# Side chains at the interface of a LETM2 minibinder

The target was the Letm1 RBD domain of human mitochondrial LETM1 domain-containing protein LETM2.

Target sequence: KKMAVKLELAKFLQETMTEMARRNRAKMGDASTQLSSYVKQVQTGHKPSTKEIVRFSKLFEDQLALEHLDRPQLVALCKLLELQTFGTNNLLRFQLLMKLKSIKADDEIIAKEGVTALSVSELQAACRARGMRSLGLTEEQLRQQLTEWQDLHLKENVPPSLLLLSRTFYLIDVKPKPIEIPLSGEAPKTDILVELPTFTESKENMVDLAPQLKGTKD

Starting binder: SQAEFFQRLLRKALKAHDRVESILKEKGSESAENALIKVFKLILMILFAYRMSSPEDDNEERNEEVEELVEEQAEEAVEEAEAN

Structure prediction before any mutation:
């Protein structure tokens, strides 16, 4: 009798979970169809609109949350925001959450005082803190960039994870190709120089000042 | 151009999306559902990057690397959907 009741409870739970999965699948299929149609529209030559992207992001808001990002995505976001990438996925999520809270608090202060109240150095720091380019831009470019972030984040309610993930494409640009050979090349003598220094140092390393290698390198 | 670059990314991602959606309709598996979510995220990332792009950001070398990354992610999603 007790066993029969436990079996009935297990059946009920299994059926409930199956129905929840069915509902999620239907919702996902509808959103997927709408997105595919929108992409085909964009492929006729139109640049995507913020309103549509926000609409799609909200259809899958739970799936865009930090809890559902895999480790490569978590690491990319941490690198973009200049956070450490050591530790478990949960530690990475916690660091990102704290950073996003800090950014949001700062955004609210900036929105209250106005972007125009920030000095150039404050604009650069704000852009850098949000993973945006902060060097090589004019003051007006910095201000426009930060204003657009503020509108998307506070006014349009775009999830910060989406804003940041889309910028990880520019992280690839930030990794120049330090071509490499000079690094160790292993035998490496000098003669070169190498239009290429970074690696260069294999043998040069061995020379005199190997600073950082223990601090003697360069 | 930046527009041509993003259109190529969208084409690759849409192709993977259609393949994964087809697999999901045929199998209904959890792995196909997870793959569809990954492709959805990829497409949203591309759309946002396209929306935020400017001509000053065009860099052929970076674009080539991004294109390879998107292709790899799209292929991984299709493989995940086919698993099982």
């Amino acid at each position: 009798k007790k066993m029969a009741v436990k079996l009935e409870l297990a059946k009920f739970l299994q059926e409930t979970m199956t129905e929840m999965a069915r509902r999620n699948r239907a919702k996902m299929g509808d959103a997927s169809t709408q997105l595919s149609s929108y992409v085909k529209q964009v492929q006729t030559g139109h640049k995507p609109s913020t309103k549509e992207i926000v609409r799609f992001s909200k259809l899958f808001e739970d799936q865009l949350a930090l809890e559902h990002l895999d480790r490569p995505q978590l690491v990319a976001l941490c690198k973009l925001l200049e956070l450490q990438t050591f530790g478990t996925n949960n530690l990475l999520r916690f660091q990102l959450l704290m950073k996003l809270k800090s950014i949001k608090a700062d955004d609210e202060i900036i929105a209250k005082e106005g972007v125009t109240a920030l000095s150039v150095s404050e604009l650069q720091a704000a852009c850098r803190a949000r993973g945006m380019r902060s060097l090589g831009l004019t003051e007006e470019q910095l201000r426009q960039q930060l204003t657009e972030w503020q509108d998307l984040h506070l006014k349009e309610n775009v999830p910060p994870s989406l804003l940041l993930l889309s910028r990880t494409f520019y992280l690839i640009d930030v990794k120049p190709k330090p071509i490499e050979i000079p690094l160790s090349g292993e035998a490496p003598k000098t003669d070169i120089l190498v239009e290429l220094p970074t690696f260069t140092e294999s043998k040069e390393n061995m020379v005199d000042l190997a600073p950082q290698l223990k601090g003697t390198k360069d | 151009s930046q527009a041509e670059f993003f259109q190529r990314l969208l084409r690759k991602a849409l192709k993977a999306h259609d393949r994964v959606e087809s697999i999901l309709k045929e199998k209904g598996s959890e792995s196909a559902e997870n793959a569809l979510i990954k492709v959805f995220k990829l497409i949203l990332m591309i759309l946002f990057a396209y929306r935020m792009s400017s001509p000053e950001d065009d860099n052929e070398e970076r674009n080539e690397e991004v294109e390879e990354l998107v292709e790899e992610q799209a292929e991984e999603a299709v493989e995940e959907a086919e698993a099982n």

All structures and binding outcomes described here came from computation, not measurement.

## The central helix and its neighbors

The binder mutant K41->R + E65->A + V66->I ranked about level with the starting design, which remained the parent. On helix 2, K41 had contacted target Q63, whereas arginine lay against target L64, L69 and L165 and hydrogen-bonded to Q73 and the H68 backbone. On helix 3, I66 added target I172, while A65 stayed peripheral.

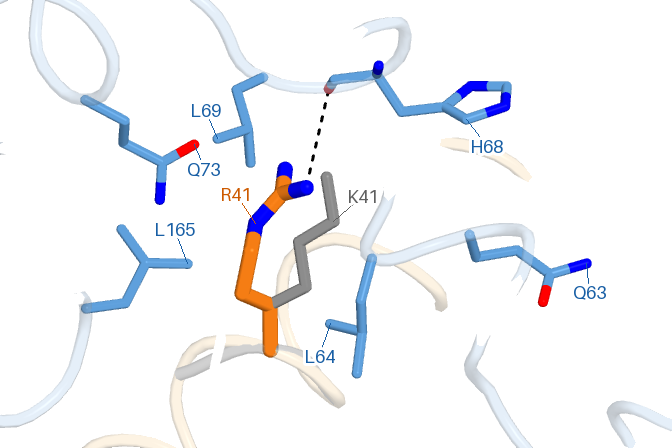
K41->R, with the old side chain in gray, the new one in orange, and target residues including Q63, H68 and Q73 in blue. In every panel, a dashed line is a polar contact in that particular model; some don't hold up in repeat predictions, and the text doesn't count them.

Q7->V + F40->M + I46->E was predicted to be severely damaging, and no reliable bound arrangement emerged. In the parent, Q7 had hydrogen-bonded to the target's V42 backbone, F40 had met target L35, F56 and F60, and I46 had rested on target F169. Placing a charge against that last ring was one plausible cause.

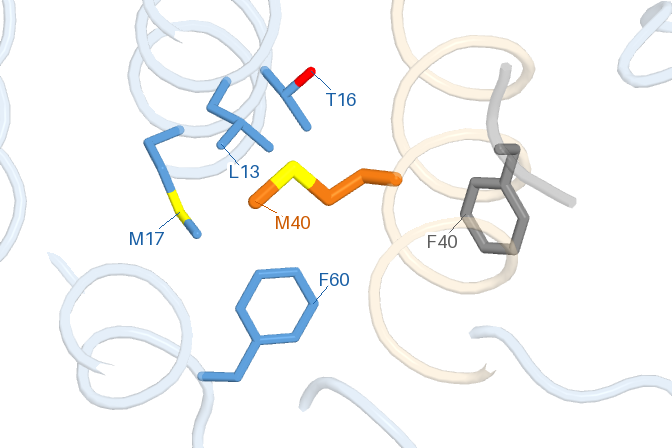
F40->M, with the old binder overlaid on the new pose, beside target L13, T16, M17 and F60.

L14->N + L36->S + S53->Y ranked lower than the parent. N14 hydrogen-bonded to target S36 but lost leucine's contact with target K40. The binder's new S36 fell short of target M28, and Y53 lacked the former backbone hydrogen bond to target K47. The new polar contact apparently did not repay these losses.

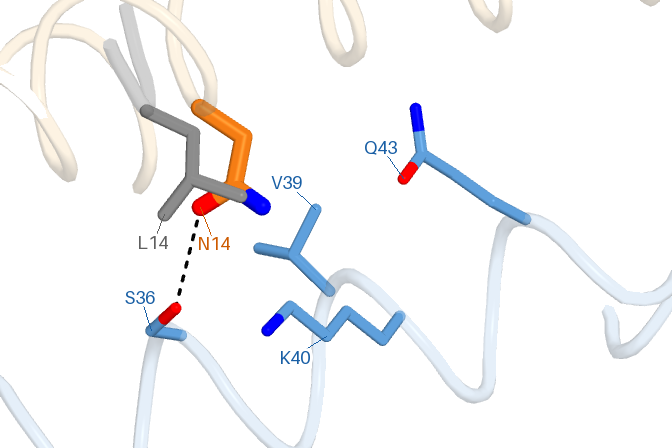
L14->N with target S36, V39, K40 and Q43.

Q7->H + L47->I + F48->V was predicted to be tolerated, with no gain to carry forward. The binder shifted, H7 hydrogen-bonded to target T44, and I47 exchanged target I53 for L35. V48 lost target I53 and V158 but held L162, L163 and S166, suggesting that a smaller hydrophobic group could serve there.

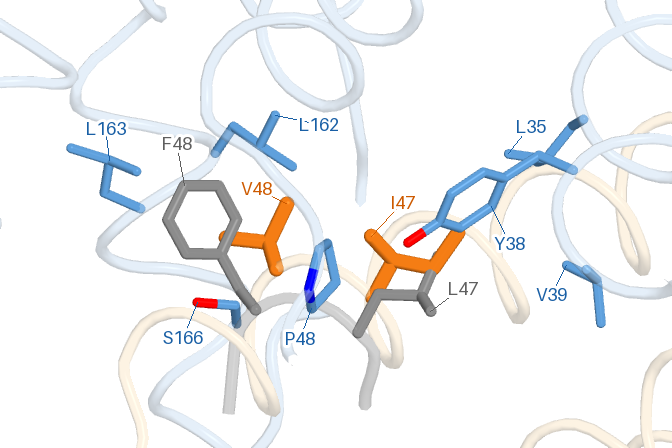
F48->V and L47->I with target residues including Y38, P48, L162 and L163.

## The rim of the interface

Alone, E33->F was computed to be neutral and was not kept. Near the start of helix 2, glutamate had formed a salt bridge with target R25, while phenylalanine leaned on both R25 and M28. Added nonpolar contact may have balanced the lost charge pairing.

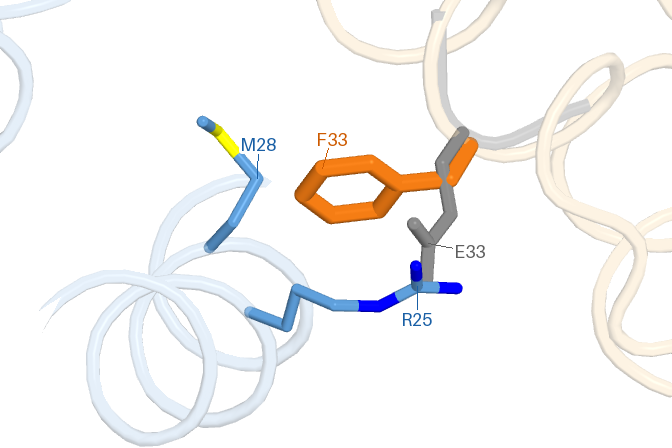
E33->F beside target R25 and M28.

The single substitution R11->Q was computed to be unfavorable. Both side chains only grazed target Q43 from helix 1, so the local contacts did not explain the result. The binder did shift, separating its L14 from target K40 and its L36 from target M28.

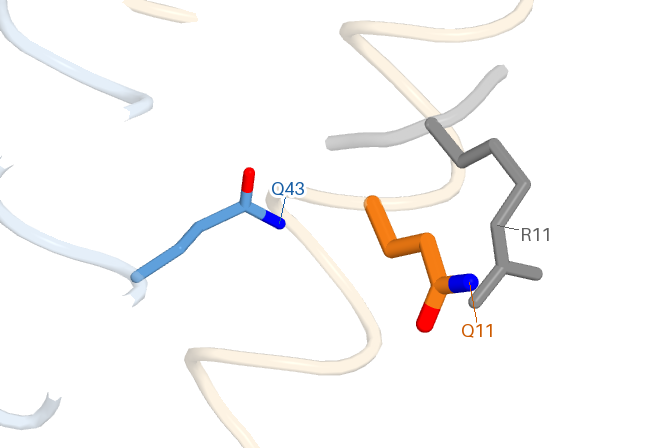
R11->Q near target Q43.

## The hydrophobic face

M45->E + A49->L + Y50->I ranked far lower, and its position on the target was uncertain. M45 and A49 had both touched target F169, with M45 also reaching L165, while Y50 had covered target V42, K47 and P48. A buried charge, crowding at position 49 or loss of the tyrosine ring could each have contributed.

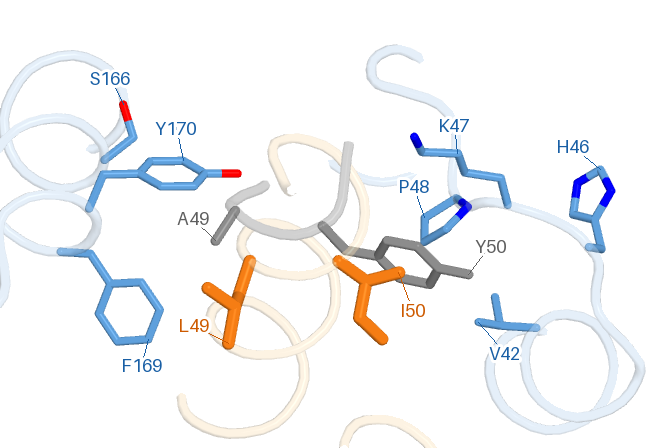
Y50->I and A49->L with target residues including V42, K47, P48 and F169.

For L10->S + H17->Q + F48->Q, the prediction was strongly unfavorable, with no dependable model of the complex. L10 had contacted target V39, H17 had hydrogen-bonded to target S32, and F48 had sat among target I53, V158, L162 and L163. Polar groups at binder positions 10 and 48 probably suited those greasy surfaces poorly.

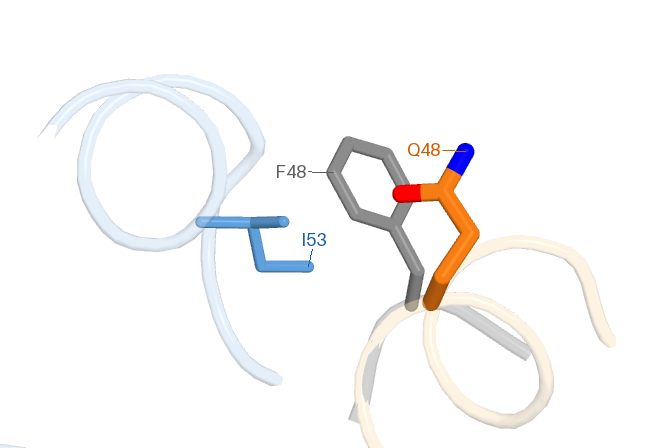
F48->Q and target I53, with the old binder superimposed on the new pose.

H17->F + M45->I + R51->Y was predicted to be damaging. F17 spread onto target L35 and S36 but gave up the hydrogen bond to S32, while I45 retained target L165 and F169. Y51 still hydrogen-bonded to target T50, without arginine's salt bridge to E148. Broader packing may not have compensated for the polar interactions removed.

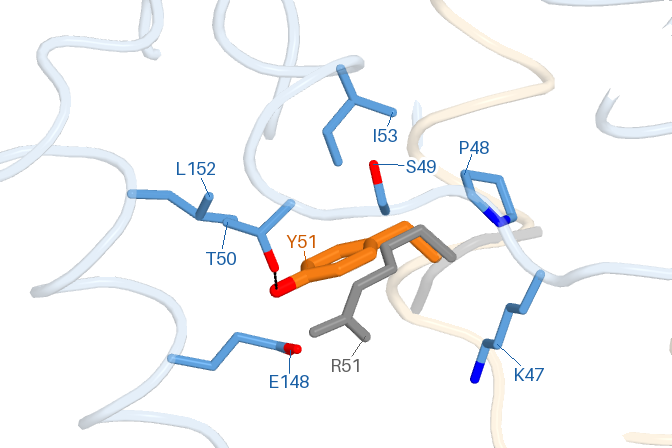
R51->Y with target residues including K47, T50, E148 and L152.

L10->F + L44->W + R51->F ranked far below the parent. F10 extended to target V42 and Q43, and W44 pressed against target L35, F56, S57 and L162, where leucine had sat loosely. F51 lost the polar links to target T50 and E148. The binder moved, possibly to accommodate the added bulk.

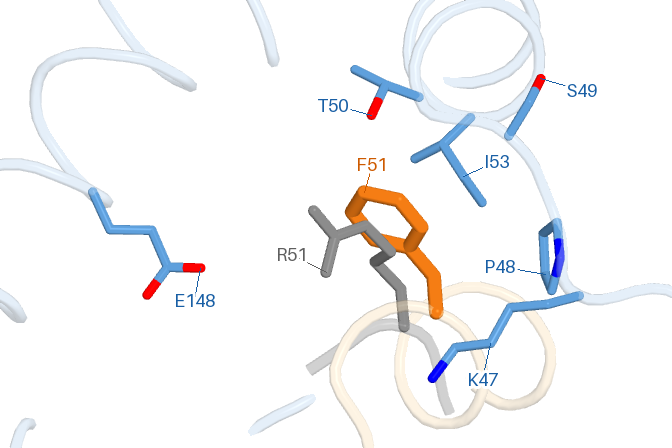
R51->F with target residues including P48, T50, I53 and E148.

## Helix 2 along target M28 and F60

E33->F + K41->R + V66->I was predicted to be advantageous and became the new parent. F33 lay against target R25 and M28. R41 left target Q63 for F60, L69 and L165 and hydrogen-bonded to the backbone of A65, E67 and H68, a role suited to arginine's several donors. I66 added target Y170 and I172.

Each substitution had already appeared in a neutral mutant. The benefit may therefore have depended on combining them, or on retaining binder E65.

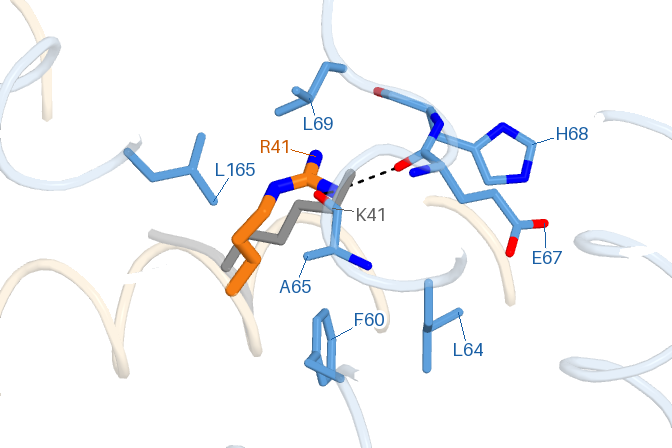
K41->R with target residues including F60, A65, E67 and H68.

N34->H + I37->W + F40->Y left the ranking essentially unchanged, so the parent stayed. H34 lost asparagine's hydrogen bond to target H68, but W37 supplied another and reached target M28 and L59. Y40 kept phenylalanine's neighbors and hydrogen-bonded to the target's F56 backbone. Losses elsewhere, including binder F33 against target M28, perhaps offset these additions.

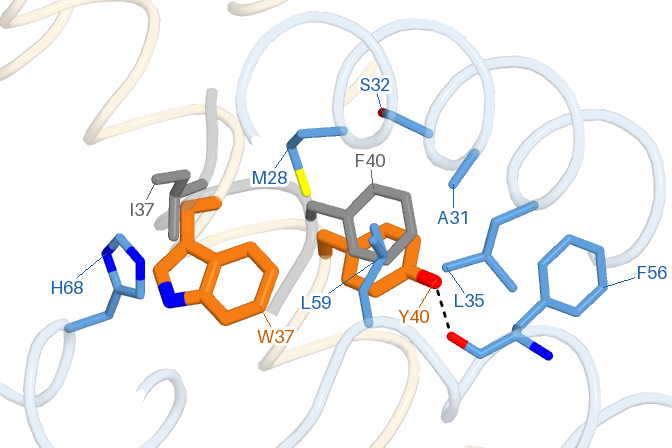
F40->Y and I37->W with target residues including M28, F56, L59 and H68.

On its own, F40->I ranked higher and was carried forward. Isoleucine kept target S32, L35 and F60 while releasing M28, A31 and F56. Nearby, binder I37 gained contact with target Q63, and R41 hydrogen-bonded to target Q73 and the Q63 backbone. The smaller side chain may have let helix 2 settle more comfortably.

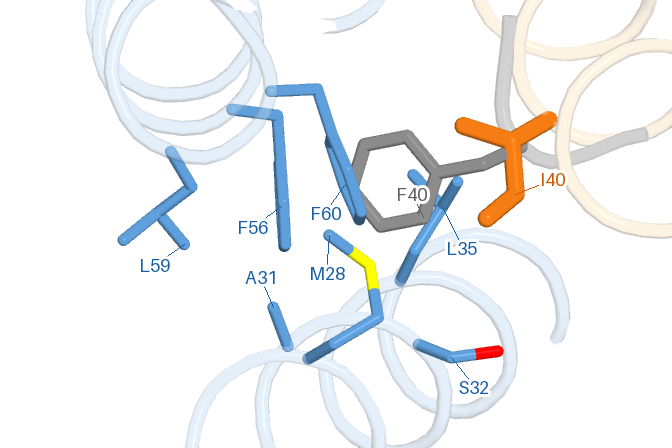
F40->I with target residues including S32, L35, F56 and F60.

## Helix 3 and the end of helix 2

The reversion I66->V was predicted to be tolerated, though the parent kept isoleucine. Valine held target F169 and lost I172, suggesting that isoleucine's extra carbon mattered little in this background.

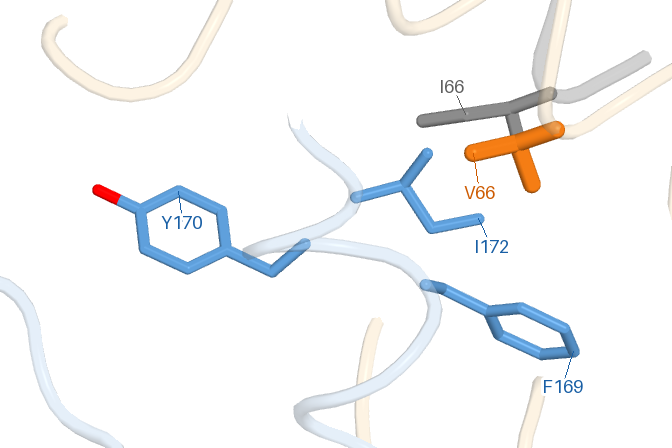
I66->V beside target F169, Y170 and I172.

F6->Y + R51->P + E65->A was computed to be unfavorable. Y6 only brushed target Y170, and A65 kept target I172. P51, however, lost arginine's contacts with target P48, T50, I53 and E148. Because proline also disrupts helical hydrogen bonding, it was the likeliest cause, although it was not tested alone.

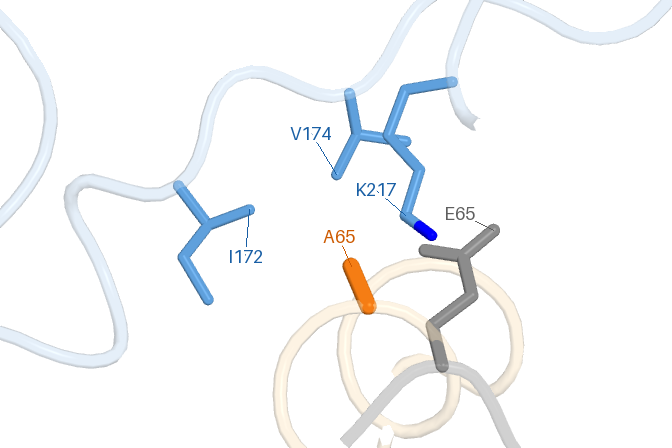
E65->A with target I172, V174 and K217.

S29->T + M52->F + E65->V ranked slightly higher and became the parent. T29, in a loop, made only glancing contact with target R25. F52 kept methionine's contact with target L152 and added E148, while V65 replaced a charged group beside target I172. A closer nonpolar match could explain the small gain, but no single substitution could be credited.

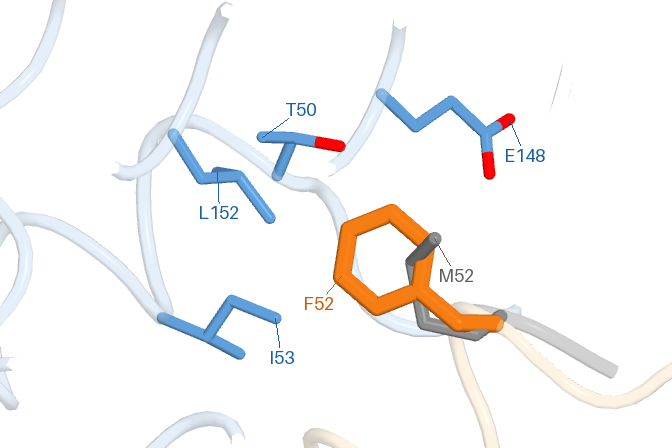
M52->F with target T50, I53, E148 and L152.

## Contacts across the helical bundle

E21->M + V65->A + L69->M was computed to be neutral and was not adopted. On helix 1, M21 gave up glutamate's hydrogen bond to target S32. On helix 3, A65 still touched target I172 and M69 engaged it more fully than leucine had, perhaps evening the trade.

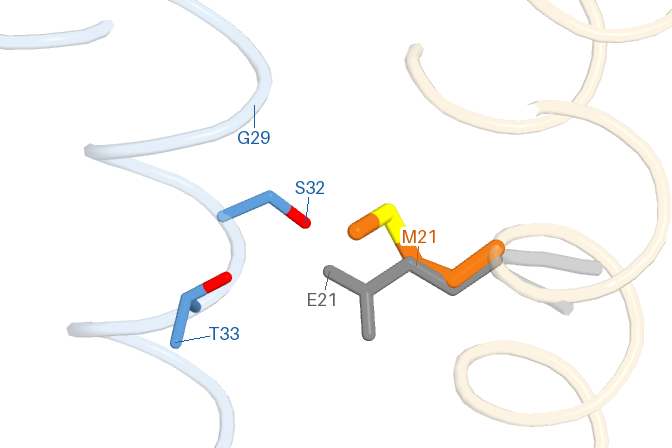
E21->M near target G29, S32 and T33.

I40->L + F48->S + R62->M was predicted to be highly damaging. L40 kept target L35 and F60 and added M28 and S32, while M62 exchanged target Y170 and V174 for D173 and P178. S48 retained only target L162, losing I53, V158 and L163. Vacating that hydrophobic pocket was a likely cost, though the other substitutions may have shared the blame.

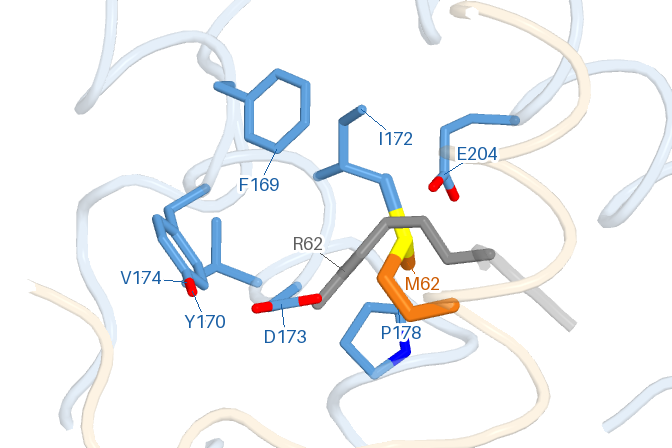
R62->M with target residues including Y170, I172, D173 and P178.

## What the target wants from a binder

The best design overall carried S29->T + E33->F + F40->I + K41->R + M52->F + E65->V + V66->I. It ranked far higher than the start, and its interface was modelled with confidence.

Final binder: SQAEFFQRLLRKALKAHDRVESILKEKGTESAFNALIKVIRLILMILFAYRFSSPEDDNEERNEVIEELVEEQAEEAVEEAEAN

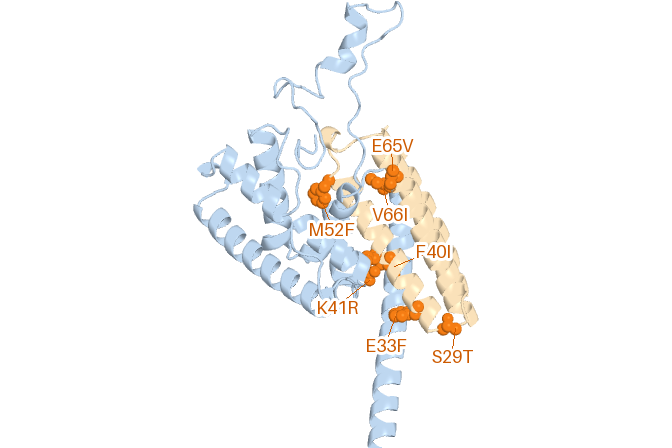
The final complex, with the target in pale blue, the binder in pale orange and side chains that differ from the start as orange spheres.

The predictions favored a largely hydrophobic helix 2 at the center of the interface. Binder I40 and I43 met target L35, binder M45, I46 and A49 gathered around target F169, and binder L47 and Y50 lay against target P48. Isoleucine outranked phenylalanine at position 40, the only gain traced to a single substitution. Position 48, facing target L162 and L163, appeared to need a nonpolar side chain: a mutant carrying valine was tolerated, whereas those carrying glutamine or serine ranked far lower.

Around this core, the favored binder used R41 and R51 to combine packing with hydrogen bonds to target Q73 and T50, respectively. R51's salt bridge to target E148 seemed dispensable, yet every mutant replacing that arginine ranked lower. Binder F33 and F52 covered target M28 and L152. Helix 1 set L10 and L14 against target V39 and offered H17 to target S32, while helix 3 laid R62, V65, I66 and V70 along the target stretch from F169 to V174.

The predictions argued against charges facing target F169, small polar replacements for the binder's interface leucines, proline at position 51, and adding large rings at positions 10, 44 and 51 together. These warnings came from combined substitutions, so they apply more firmly to the patterns than to any one residue.